Mutating a nanobody against an MSBL1 helix-turn-helix protein

The surface covered by the binder takes in a helix near the C-terminal end of the target sequence, the neighbouring strands with their connecting turn, and part of an earlier helix. The target is a helix-turn-helix type 11 domain-containing protein from candidate division MSBL1, and the sequence used may be a single domain of it. The binder is a nanobody of 125 residues.

Target sequence: MKKRQILNALKNADKPLTIKELSEETDISISSLRMDLYRLQEEGEVESREEQGDLRWKIKVSTSIEEKYEKMSKNIHRD

Starting binder: QVQLVESGGGSVQAGGSLRLSCAASGYTGYDVAMGWFRQAPGKEREGVAALDLDTRETYYADSVKGRFTVSLDNAKNTVYLQMNSLKPEDTALYYCAALVEERSRGGGRTEKLYWGQGTQVTVSA

The two are predicted to dock like this:
């Protein structure tokens, strides 16, 4: 599995990528990449979303508990 | 429908301990975080602690670090706040809050913030 190469391509992208776009960026075959992406998703390293009829992949951005705490704190008086 | 039910409030003497509970139900989202907030008479509501239900990461206000511990009983969908070495300045109405994220099939996300009714904690000198 070419984990580092896949993650670097996703980190450097301005937007979530389709598997075709990621294949072009990494020069990894679509079949190999599909296997690797689902493994990385199970490991919590990437996530997928359906956008405009296509499945797109991105680095899983883990919003820290500190950020979530601050979001809740800012909304104390609005609810 | 998300519902949060707090319990465990009461009166104790300074130096004492209490354990608050927040039972959560009705959420179907991802990336759920729960927090504890408090409001003393004449003061603004302030944050106390938070817990990410997925990662178990915790965060504490400086005023409670080392005295309060937030934890999760995943089987009961219940978050606890263990309050030790209580001080009169901890006297407040304590609220549970949940920040719930929901995903649509098209990749959209919504964040919703839910509040419980509050449970009173009173610490006497």
């Amino acid at each position: 599995m070419k984990k580092r190469q896949i993650l670097n391509a996703l980190k450097n992208a301005d937007k979530p990528l389709t598997i075709k776009e990621l294949s072009e960026e990494t020069d990894i075959s679509i079949s190999s990449l599909r296997m690797d992406l689902y493994r990385l998703q199970e490991e919590g390293e990437v996530e997928s979303r359906e956008e405009q009829g296509d499945l797109r992949w991105k680095i899983k951005v883990s919003t820290s508990i500190e950020e979530k705490y601050e979001k809740m704190s800012k909304n104390i008086h609005r609810d | 429908q998300v519902q949060l039910v707090e319990s465990g409030g009461g009166s104790v003497q300074a130096g004492g301990s209490l354990r608050l509970s927040c039972a959560a139900s009705g959420y179907t989202g991802y990336d759920v975080a729960m927090g504890w907030f408090r409001q003393a008479p004449g003061k603004e509501r302030e944050g106390v602690a938070a817990l990410d239900l997925d990662t178990r990461e915790t965060y504490y206000a400086d005023s409670v670090k080392g005295r309060f511990t937030v934890s999760l009983d995943n089987a009961k969908n219940t978050v606890y706040l263990q309050m030790n070495s209580l001080k009169p300045e901890d006297t407040a109405l304590y609220y549970c809050a949940a920040l719930v994220e929901e995903r649509s099939r098209g990749g959209g996300r919504t964040e919703k913030l839910y509040w419980g009714q509050g449970t009173q904690v009173t610490v006497s000198a």

All structures and outcomes here are computed, and none has been checked by experiment. Residues are numbered sequentially along each chain, without an antibody numbering scheme. Each trial mutates the best design so far, called the parent, and is compared with it. The first parent is the starting binder, which cannot be placed on the target with confidence.

Trial 1. With S104A in CDR3, the binder is predicted to match the parent. The mutation removes a hydroxyl and leaves a methyl side chain. Neither version has a reliable position on the target, so there are no contacts to interpret, and the starting binder stays the parent.

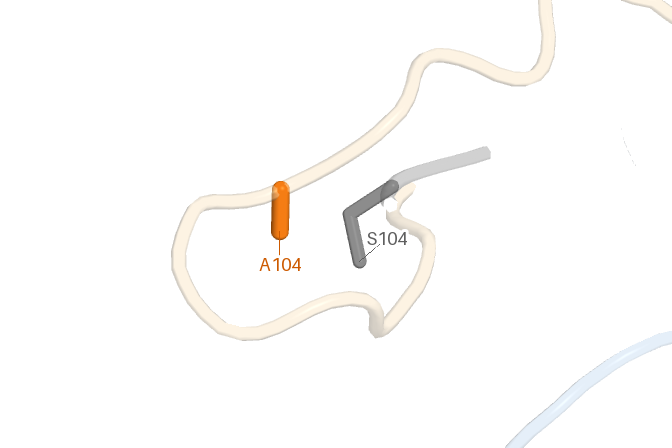
S104A with the old binder laid onto the new pose, the old side chain gray and the new one orange; target residues are blue in close-ups, but none is near enough to appear here. Each close-up shows one of several predicted models, with close polar atoms joined by dashes; the text goes by what most predictions agree on, which may be fewer bonds.

Trial 2. Predicted binding after G106L, also in CDR3, is better than that of the parent. The binder now takes up a defined position, with its Leu106 resting against target Glu50, Asp54 and Leu55 and hydrogen bonding through the backbone to target Tyr38. Leucine offers a nonpolar surface that glycine lacks and also restricts the backbone, and either may help the loop settle. G106L is carried forward.

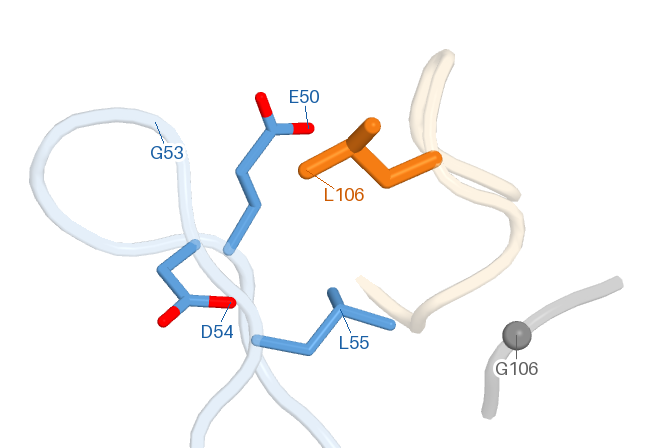
G106L beside target Glu50, Gly53, Asp54 and Leu55, with the old binder laid onto the new pose.

Trial 3. The CDR3 variant R109L+E111D is predicted to associate with the target far more readily than the parent. Binder Arg109 forms a salt bridge with target Glu47, but it also brings positive charge close to target Arg49 and Lys60. Leu109 instead lies against target Glu47 and Arg49, and its backbone-to-backbone hydrogen bonding extends from target Ser48 to include Glu50. Binder Asp111 keeps the salt bridge that Glu111 makes with target Lys71 and also pairs with target Arg49.

Elsewhere, binder Arg103 loses its salt bridge to target Glu42, and binder Leu106 and Gly107 lose backbone hydrogen bonds to target Tyr38 and Gln41, respectively. Better charge matching and fuller pairing with the strand probably outweigh these losses, although the shares of the two mutations cannot be separated. Both are carried forward.

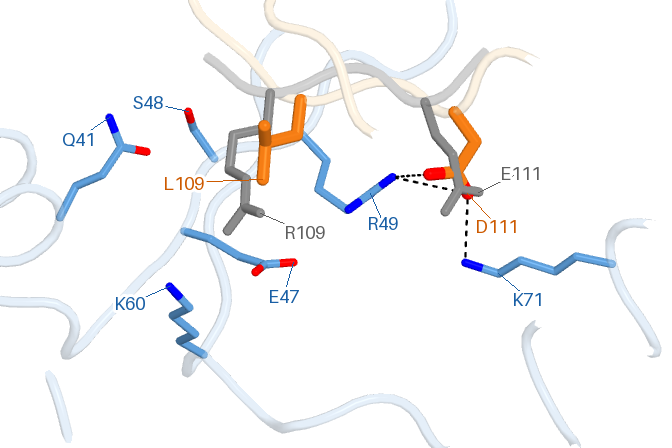
R109L+E111D with target Gln41, Glu47, Ser48, Arg49, Lys60 and Lys71.

Trial 4. With R105P in CDR3, the modelled binder performs about as well as the parent. Neither arginine nor proline makes a lasting contact with the target here, which may be why removing the charge and constraining the backbone matter so little. The mutation is not kept.

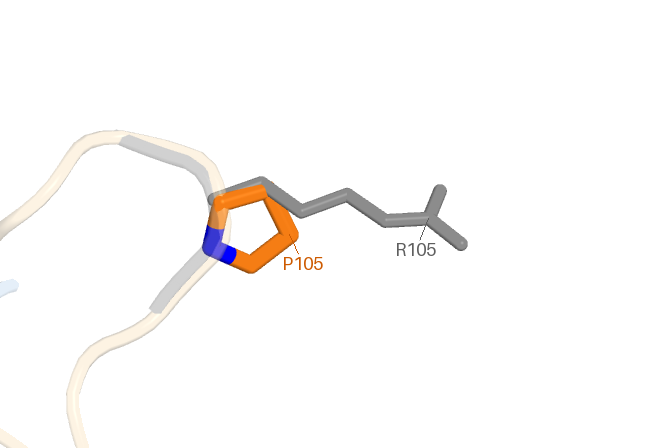
R105P, with no target residue near enough to be drawn.

Trial 5. Computed binding after L109E in CDR3 is far worse than that of the parent. Binder Leu109 lies against target Glu47 and Arg49 and pairs with the strand backbone, whereas the glutamate variant has no dependable bound position. A carboxylate could in principle pair with target Arg49, but repulsion from target Glu47 and the loss of nonpolar packing may dominate. Leucine stays.

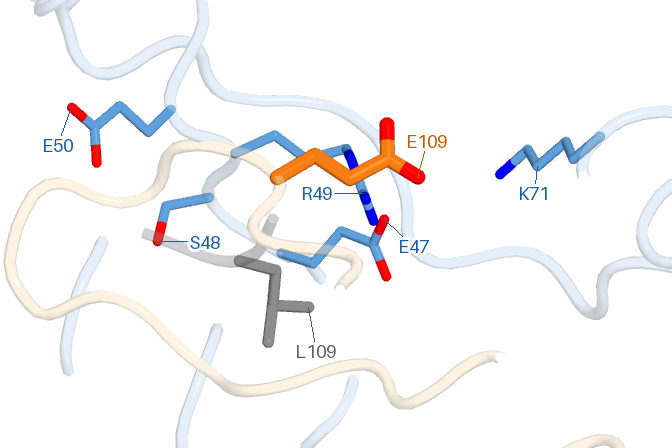
L109E laid onto the parent's pose, beside target Glu47, Ser48, Arg49, Glu50 and Lys71.

Trial 6. The G107D variant is expected to associate far less readily than the parent. In the binder's CDR3, Gly107 only grazes target Ser48 and Leu55, yet with aspartate there the complex can no longer be modelled confidently. With so little direct contact at stake, the loop may depend on glycine's small size or its unusual backbone freedom. The parent is unchanged.

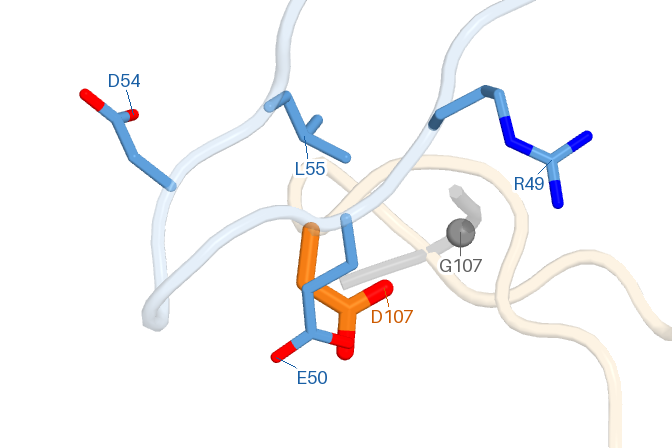
G107D laid onto the parent's pose, beside target Arg49, Glu50, Asp54 and Leu55.

Trial 7. With D31E+Y59L, in CDR1 and CDR2 respectively, the binder is predicted to underperform the parent. Binder Asp31 forms a salt bridge with target Lys68, while the longer Glu31 finds no stable partner. Binder Leu59 still sits against target Ile65, Glu66 and Tyr69, but lacks tyrosine's ring and its hydrogen bond to Glu66.

The framework is affected too: binder Phe37 loses contact with target Ser73, and binder Gly47 loses its backbone hydrogen bond to target Tyr69. New contacts, from binder Asp52 to target Lys68 and binder Leu106 to target Tyr38, apparently do not compensate. The fit along the helix may be poorer, but neither mutation can be singled out, and both are dropped.

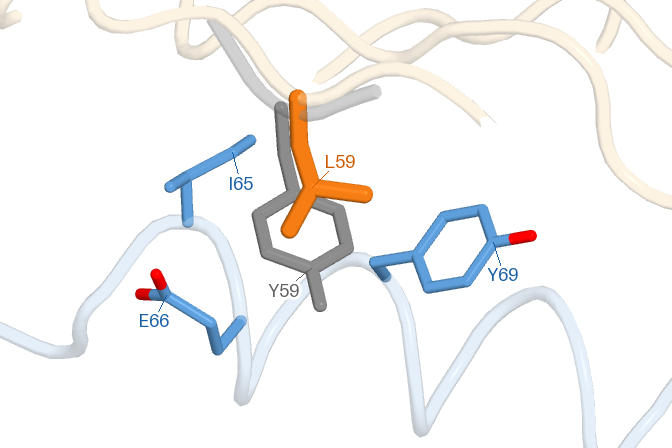
Y59L with target Ile65, Glu66 and Tyr69.

Trial 8. Predicted binding after S104A, now made on the G106L+R109L+E111D background, is better than that of the parent. Binder Ser104 touches target Glu50 and hydrogen bonds to it. Alanine keeps only the packing, but the backbones of binder Arg105, Leu106 and Gly107 all gain hydrogen bonds to that glutamate. Removing the hydroxyl plausibly frees the carboxylate to nestle into the CDR3 backbone. The same mutation makes no clear difference in trial 1, so its value seems to depend on the loop already being positioned. S104A is carried forward.

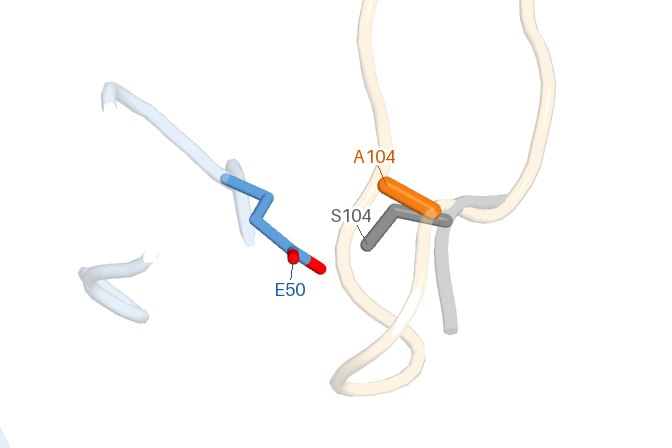
S104A beside target Glu50.

Trial 9. The CDR3 variant A104G+R105P is modelled as associating about as readily as the parent. Binder Ala104 rests on target Glu50 and the Arg105 backbone hydrogen bonds to it, while Gly104 and Pro105 merely brush it. Glycine has no methyl group to pack, and proline has no amide hydrogen to donate. The contacts do not explain why these losses cost so little. Neither mutation is kept.

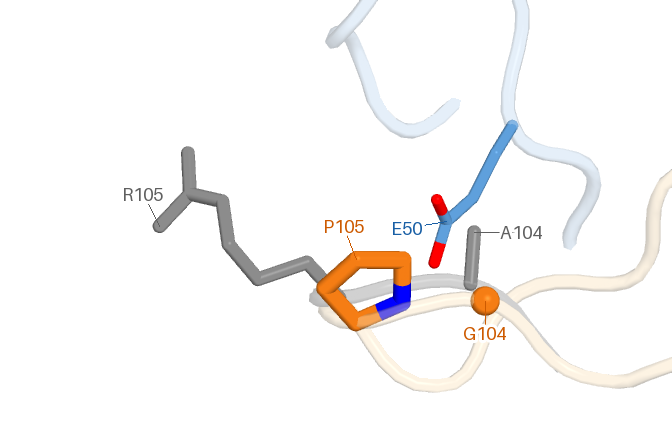
A104G+R105P beside target Glu50.

Trial 10. With G107T in place, the binder falls far short of the parent in the prediction. Binder Gly107 now contributes a backbone hydrogen bond to target Glu50, and the threonine variant cannot be reliably placed. Threonine is uncharged, so charge alone cannot account for both this result and that of G107D. A need for glycine's compactness or flexibility in this part of CDR3 fits both. Glycine stays.

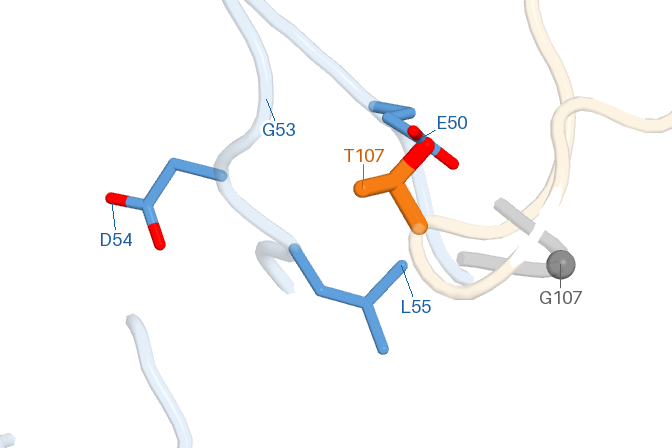
G107T laid onto the parent's pose, beside target Glu50, Gly53, Asp54 and Leu55.

Trial 11. Computed binding after D31P in CDR1 is on par with that of the parent. Proline gives up the salt bridge to target Lys68 and makes no persistent contact of its own. Meanwhile binder Val32 comes to rest against that lysine, and binder Asp111 gains packing against target Lys71. The salt bridge appears dispensable, at least when nearby packing can stand in for it. The parent is retained.

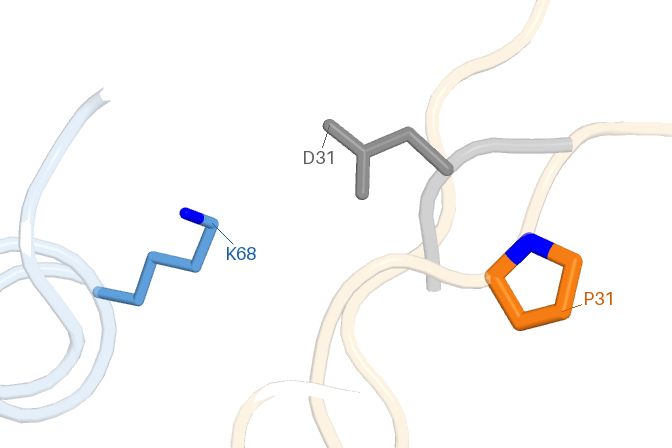
D31P beside target Lys68.

Trial 12. The D31F+G108N variant, altered in CDR1 and CDR3, is predicted to associate less readily than the parent. Binder Phe31 loses the salt bridge to target Lys68 and finds no steady contact. Binder Asn108 leans on target Ser48 and Leu55, in place of glycine's backbone hydrogen bond to target Glu50.

Among the wider changes, binder Arg103 and Leu106 regain their links to target Glu42 and Tyr38, while binder Leu99 loses contact with target Lys68 and Lys71. Since D31P tolerates the missing salt bridge, a rearrangement of CDR3 is a plausible cause, but G108N is not tested alone. Both mutations are dropped.

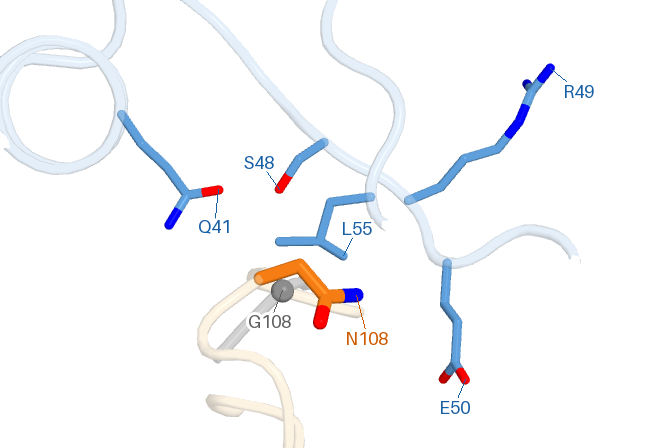
G108N with target Gln41, Ser48, Arg49, Glu50 and Leu55.

Trial 13. With G107R in CDR3, the modelled binder underperforms the parent by a wide margin. Arginine might seem a natural partner for target Glu50, but it makes only glancing contact with that residue and target Leu55. The backbone hydrogen bonds from binder positions 105, 106 and 107 to the glutamate disappear, along with the packing of binder Ala104. New contacts, including a salt bridge from binder Glu101 to target Lys60, suggest a shifted pose. Acidic, neutral and basic replacements all fare badly, which points to a need for glycine itself. The parent stands.

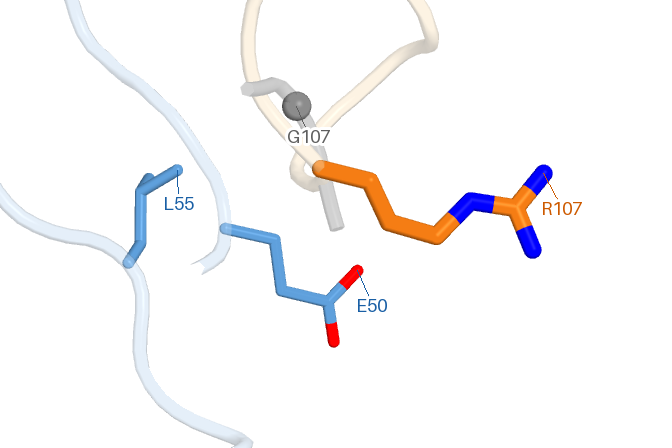
G107R beside target Glu50 and Leu55, with the old binder laid onto the new pose.

Trial 14. Expected binding after E101W in CDR3 is far worse than that of the parent. Binder Glu101 sits near the like charge of target Glu47 but forms a salt bridge with target Arg49. Tryptophan removes both the repulsion and the attraction, and no trustworthy bound arrangement emerges. The lost salt bridge, the bulk of the indole ring or both may be responsible. Glutamate stays.

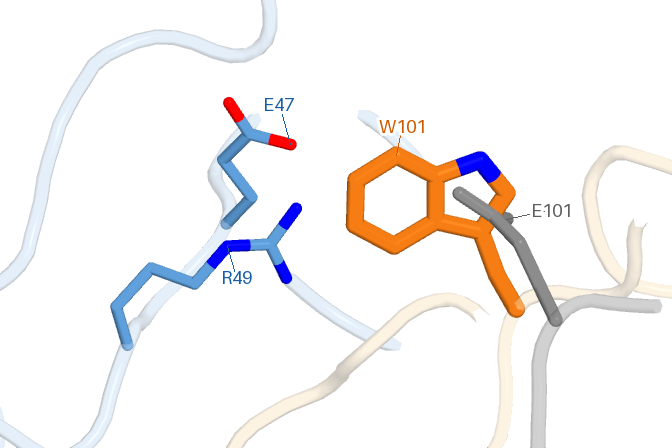
E101W with target Glu47 and Arg49.

Trial 15. The L99Q variant is computed to associate about as readily as the parent. Early in CDR3, binder Leu99 touches target Lys68, Lys71 and Met72, while the more polar glutamine keeps only the contact with the methionine. Packing against the lysines from this position therefore seems to add little. The mutation is not adopted.

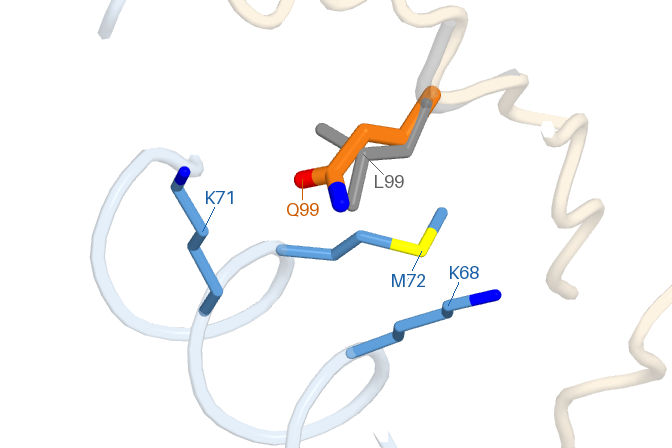
L99Q with target Lys68, Lys71 and Met72.

Trial 16. With L51R+L106W, in CDR2 and CDR3, the binder is predicted to perform far below the parent. Binder position 51 hardly reaches target Ile65 with either side chain. The visible change is at binder position 106, where leucine fits against target Glu50, Gly53 and Leu55 but tryptophan only skims target Tyr38.

Binder positions 104 to 106 lose their hold on target Glu50, and binder Tyr59 loses its hydrogen bond to target Glu66. Binder Tyr30 and Glu101 pick up target Glu42 and Lys60, much as in trial 13. Tryptophan may be too large for the site by the turn, although harm from the new charge at position 51 cannot be excluded. Neither mutation is kept.

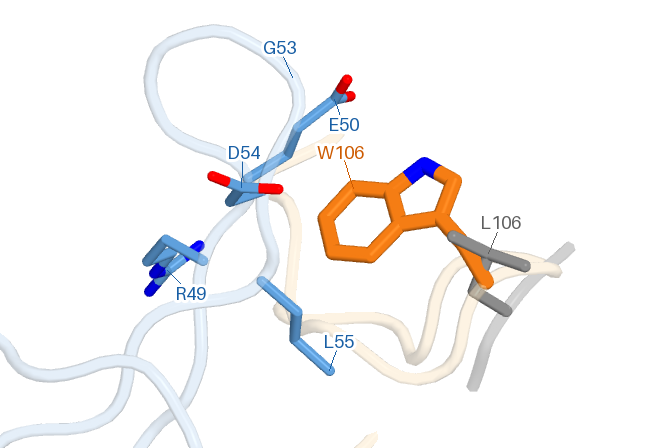
L106W with target Arg49, Glu50, Gly53, Asp54 and Leu55.

Trial 17. Modelled binding after Y59W in CDR2 is level with that of the parent. Tryptophan still covers target Ile65 and Tyr69 but loses the packing and hydrogen bond to target Glu66. Target Tyr69 also gains contact with binder Phe37 while losing binder Gly47 and Ala50. The bond to Glu66 thus appears optional when an aromatic ring still lies on the helix. The parent keeps its tyrosine.

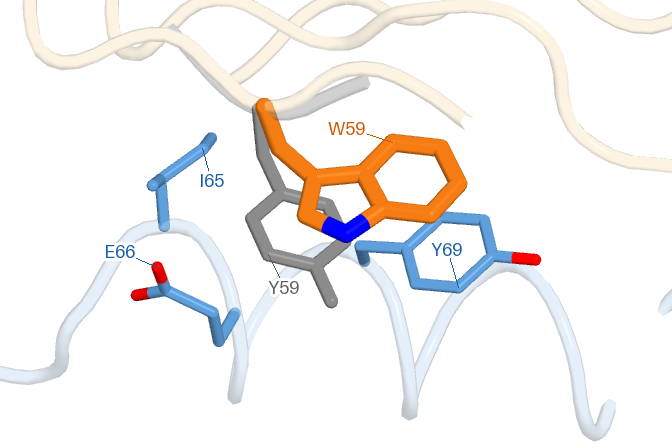
Y59W with target Ile65, Glu66 and Tyr69.

Trial 18. The D52I+A97F variant is predicted to associate far less readily than the parent. In CDR2, binder Asp52 touches target Ile65 and forms a salt bridge with target Lys68, while binder Ala97, at the base of CDR3, scarcely meets target Met72. The variant has no convincing placement. Isoleucine cannot pair with the lysine, and phenylalanine may crowd a space suited to alanine, but the trial does not distinguish these effects. Both mutations are dropped.

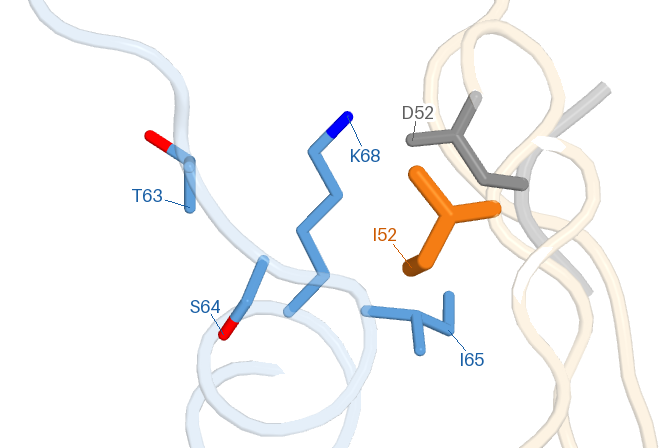
D52I laid onto the parent's pose, beside target Thr63, Ser64, Ile65 and Lys68.

Trial 19. With L106F+G108L in CDR3, the binder is expected to fall well behind the parent. Binder Leu106 and Gly108 both hydrogen bond through their backbones to target Glu50, and the leucine also lies against target Gly53 and Leu55. Enlarging both residues leaves the bound position uncertain and the predicted interface far worse. Crowding around the glutamate would agree with trials 12 and 16, though none of these trials isolates one mutation. The parent is retained.

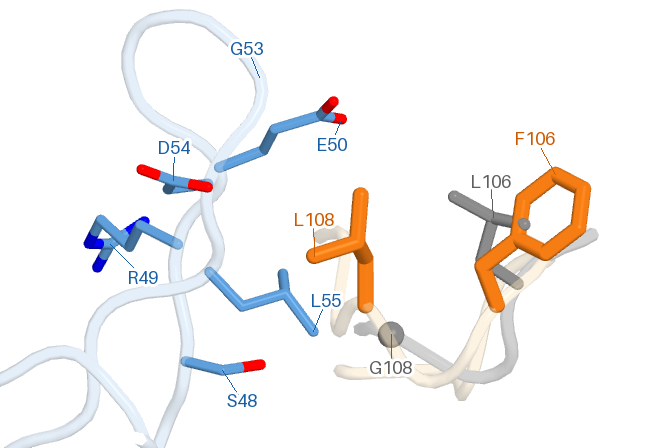
L106F+G108L with target Ser48, Arg49, Glu50, Gly53, Asp54 and Leu55.

The best design overall is the one from trial 8, carrying S104A+G106L+R109L+E111D. It is predicted to bind far better than the starting binder, and its interface is modelled with moderate confidence.

Final binder: QVQLVESGGGSVQAGGSLRLSCAASGYTGYDVAMGWFRQAPGKEREGVAALDLDTRETYYADSVKGRFTVSLDNAKNTVYLQMNSLKPEDTALYYCAALVEERARLGGLTDKLYWGQGTQVTVSA

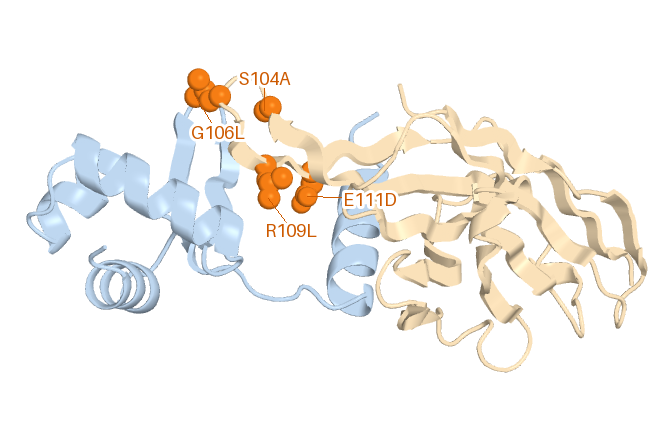
The whole final complex, with the target pale blue, the binder pale orange and the side chains that differ from the start as orange spheres.

On the target's strands, the predictions favor a CDR3 that wraps its backbone around target Glu50. In the binder, this calls for a small residue without a hydroxyl at 104, leucine at 106, glycine at 107 and probably glycine at 108, while 105 tolerates proline. They also favor a nonpolar Leu109 paired with the strand, together with acidic side chains at 101 and 111 to meet target Arg49 and Lys71.

Along the helix, the favored design covers target Ile65, Tyr69, Met72 and Ile76 with an aromatic residue at binder position 59 and with binder Phe37, Leu113 and Trp115, though these last three are untested. Binder Asp52 pairs with target Lys68 and is probably worth keeping, whereas binder position 31 accepts proline and 99 accepts glutamine. The predictions argue against replacing binder Gly107, placing glutamate at 109 or putting tryptophan at 101. On the weaker evidence of paired mutations, they also discourage added bulk at 97, 106 and 108.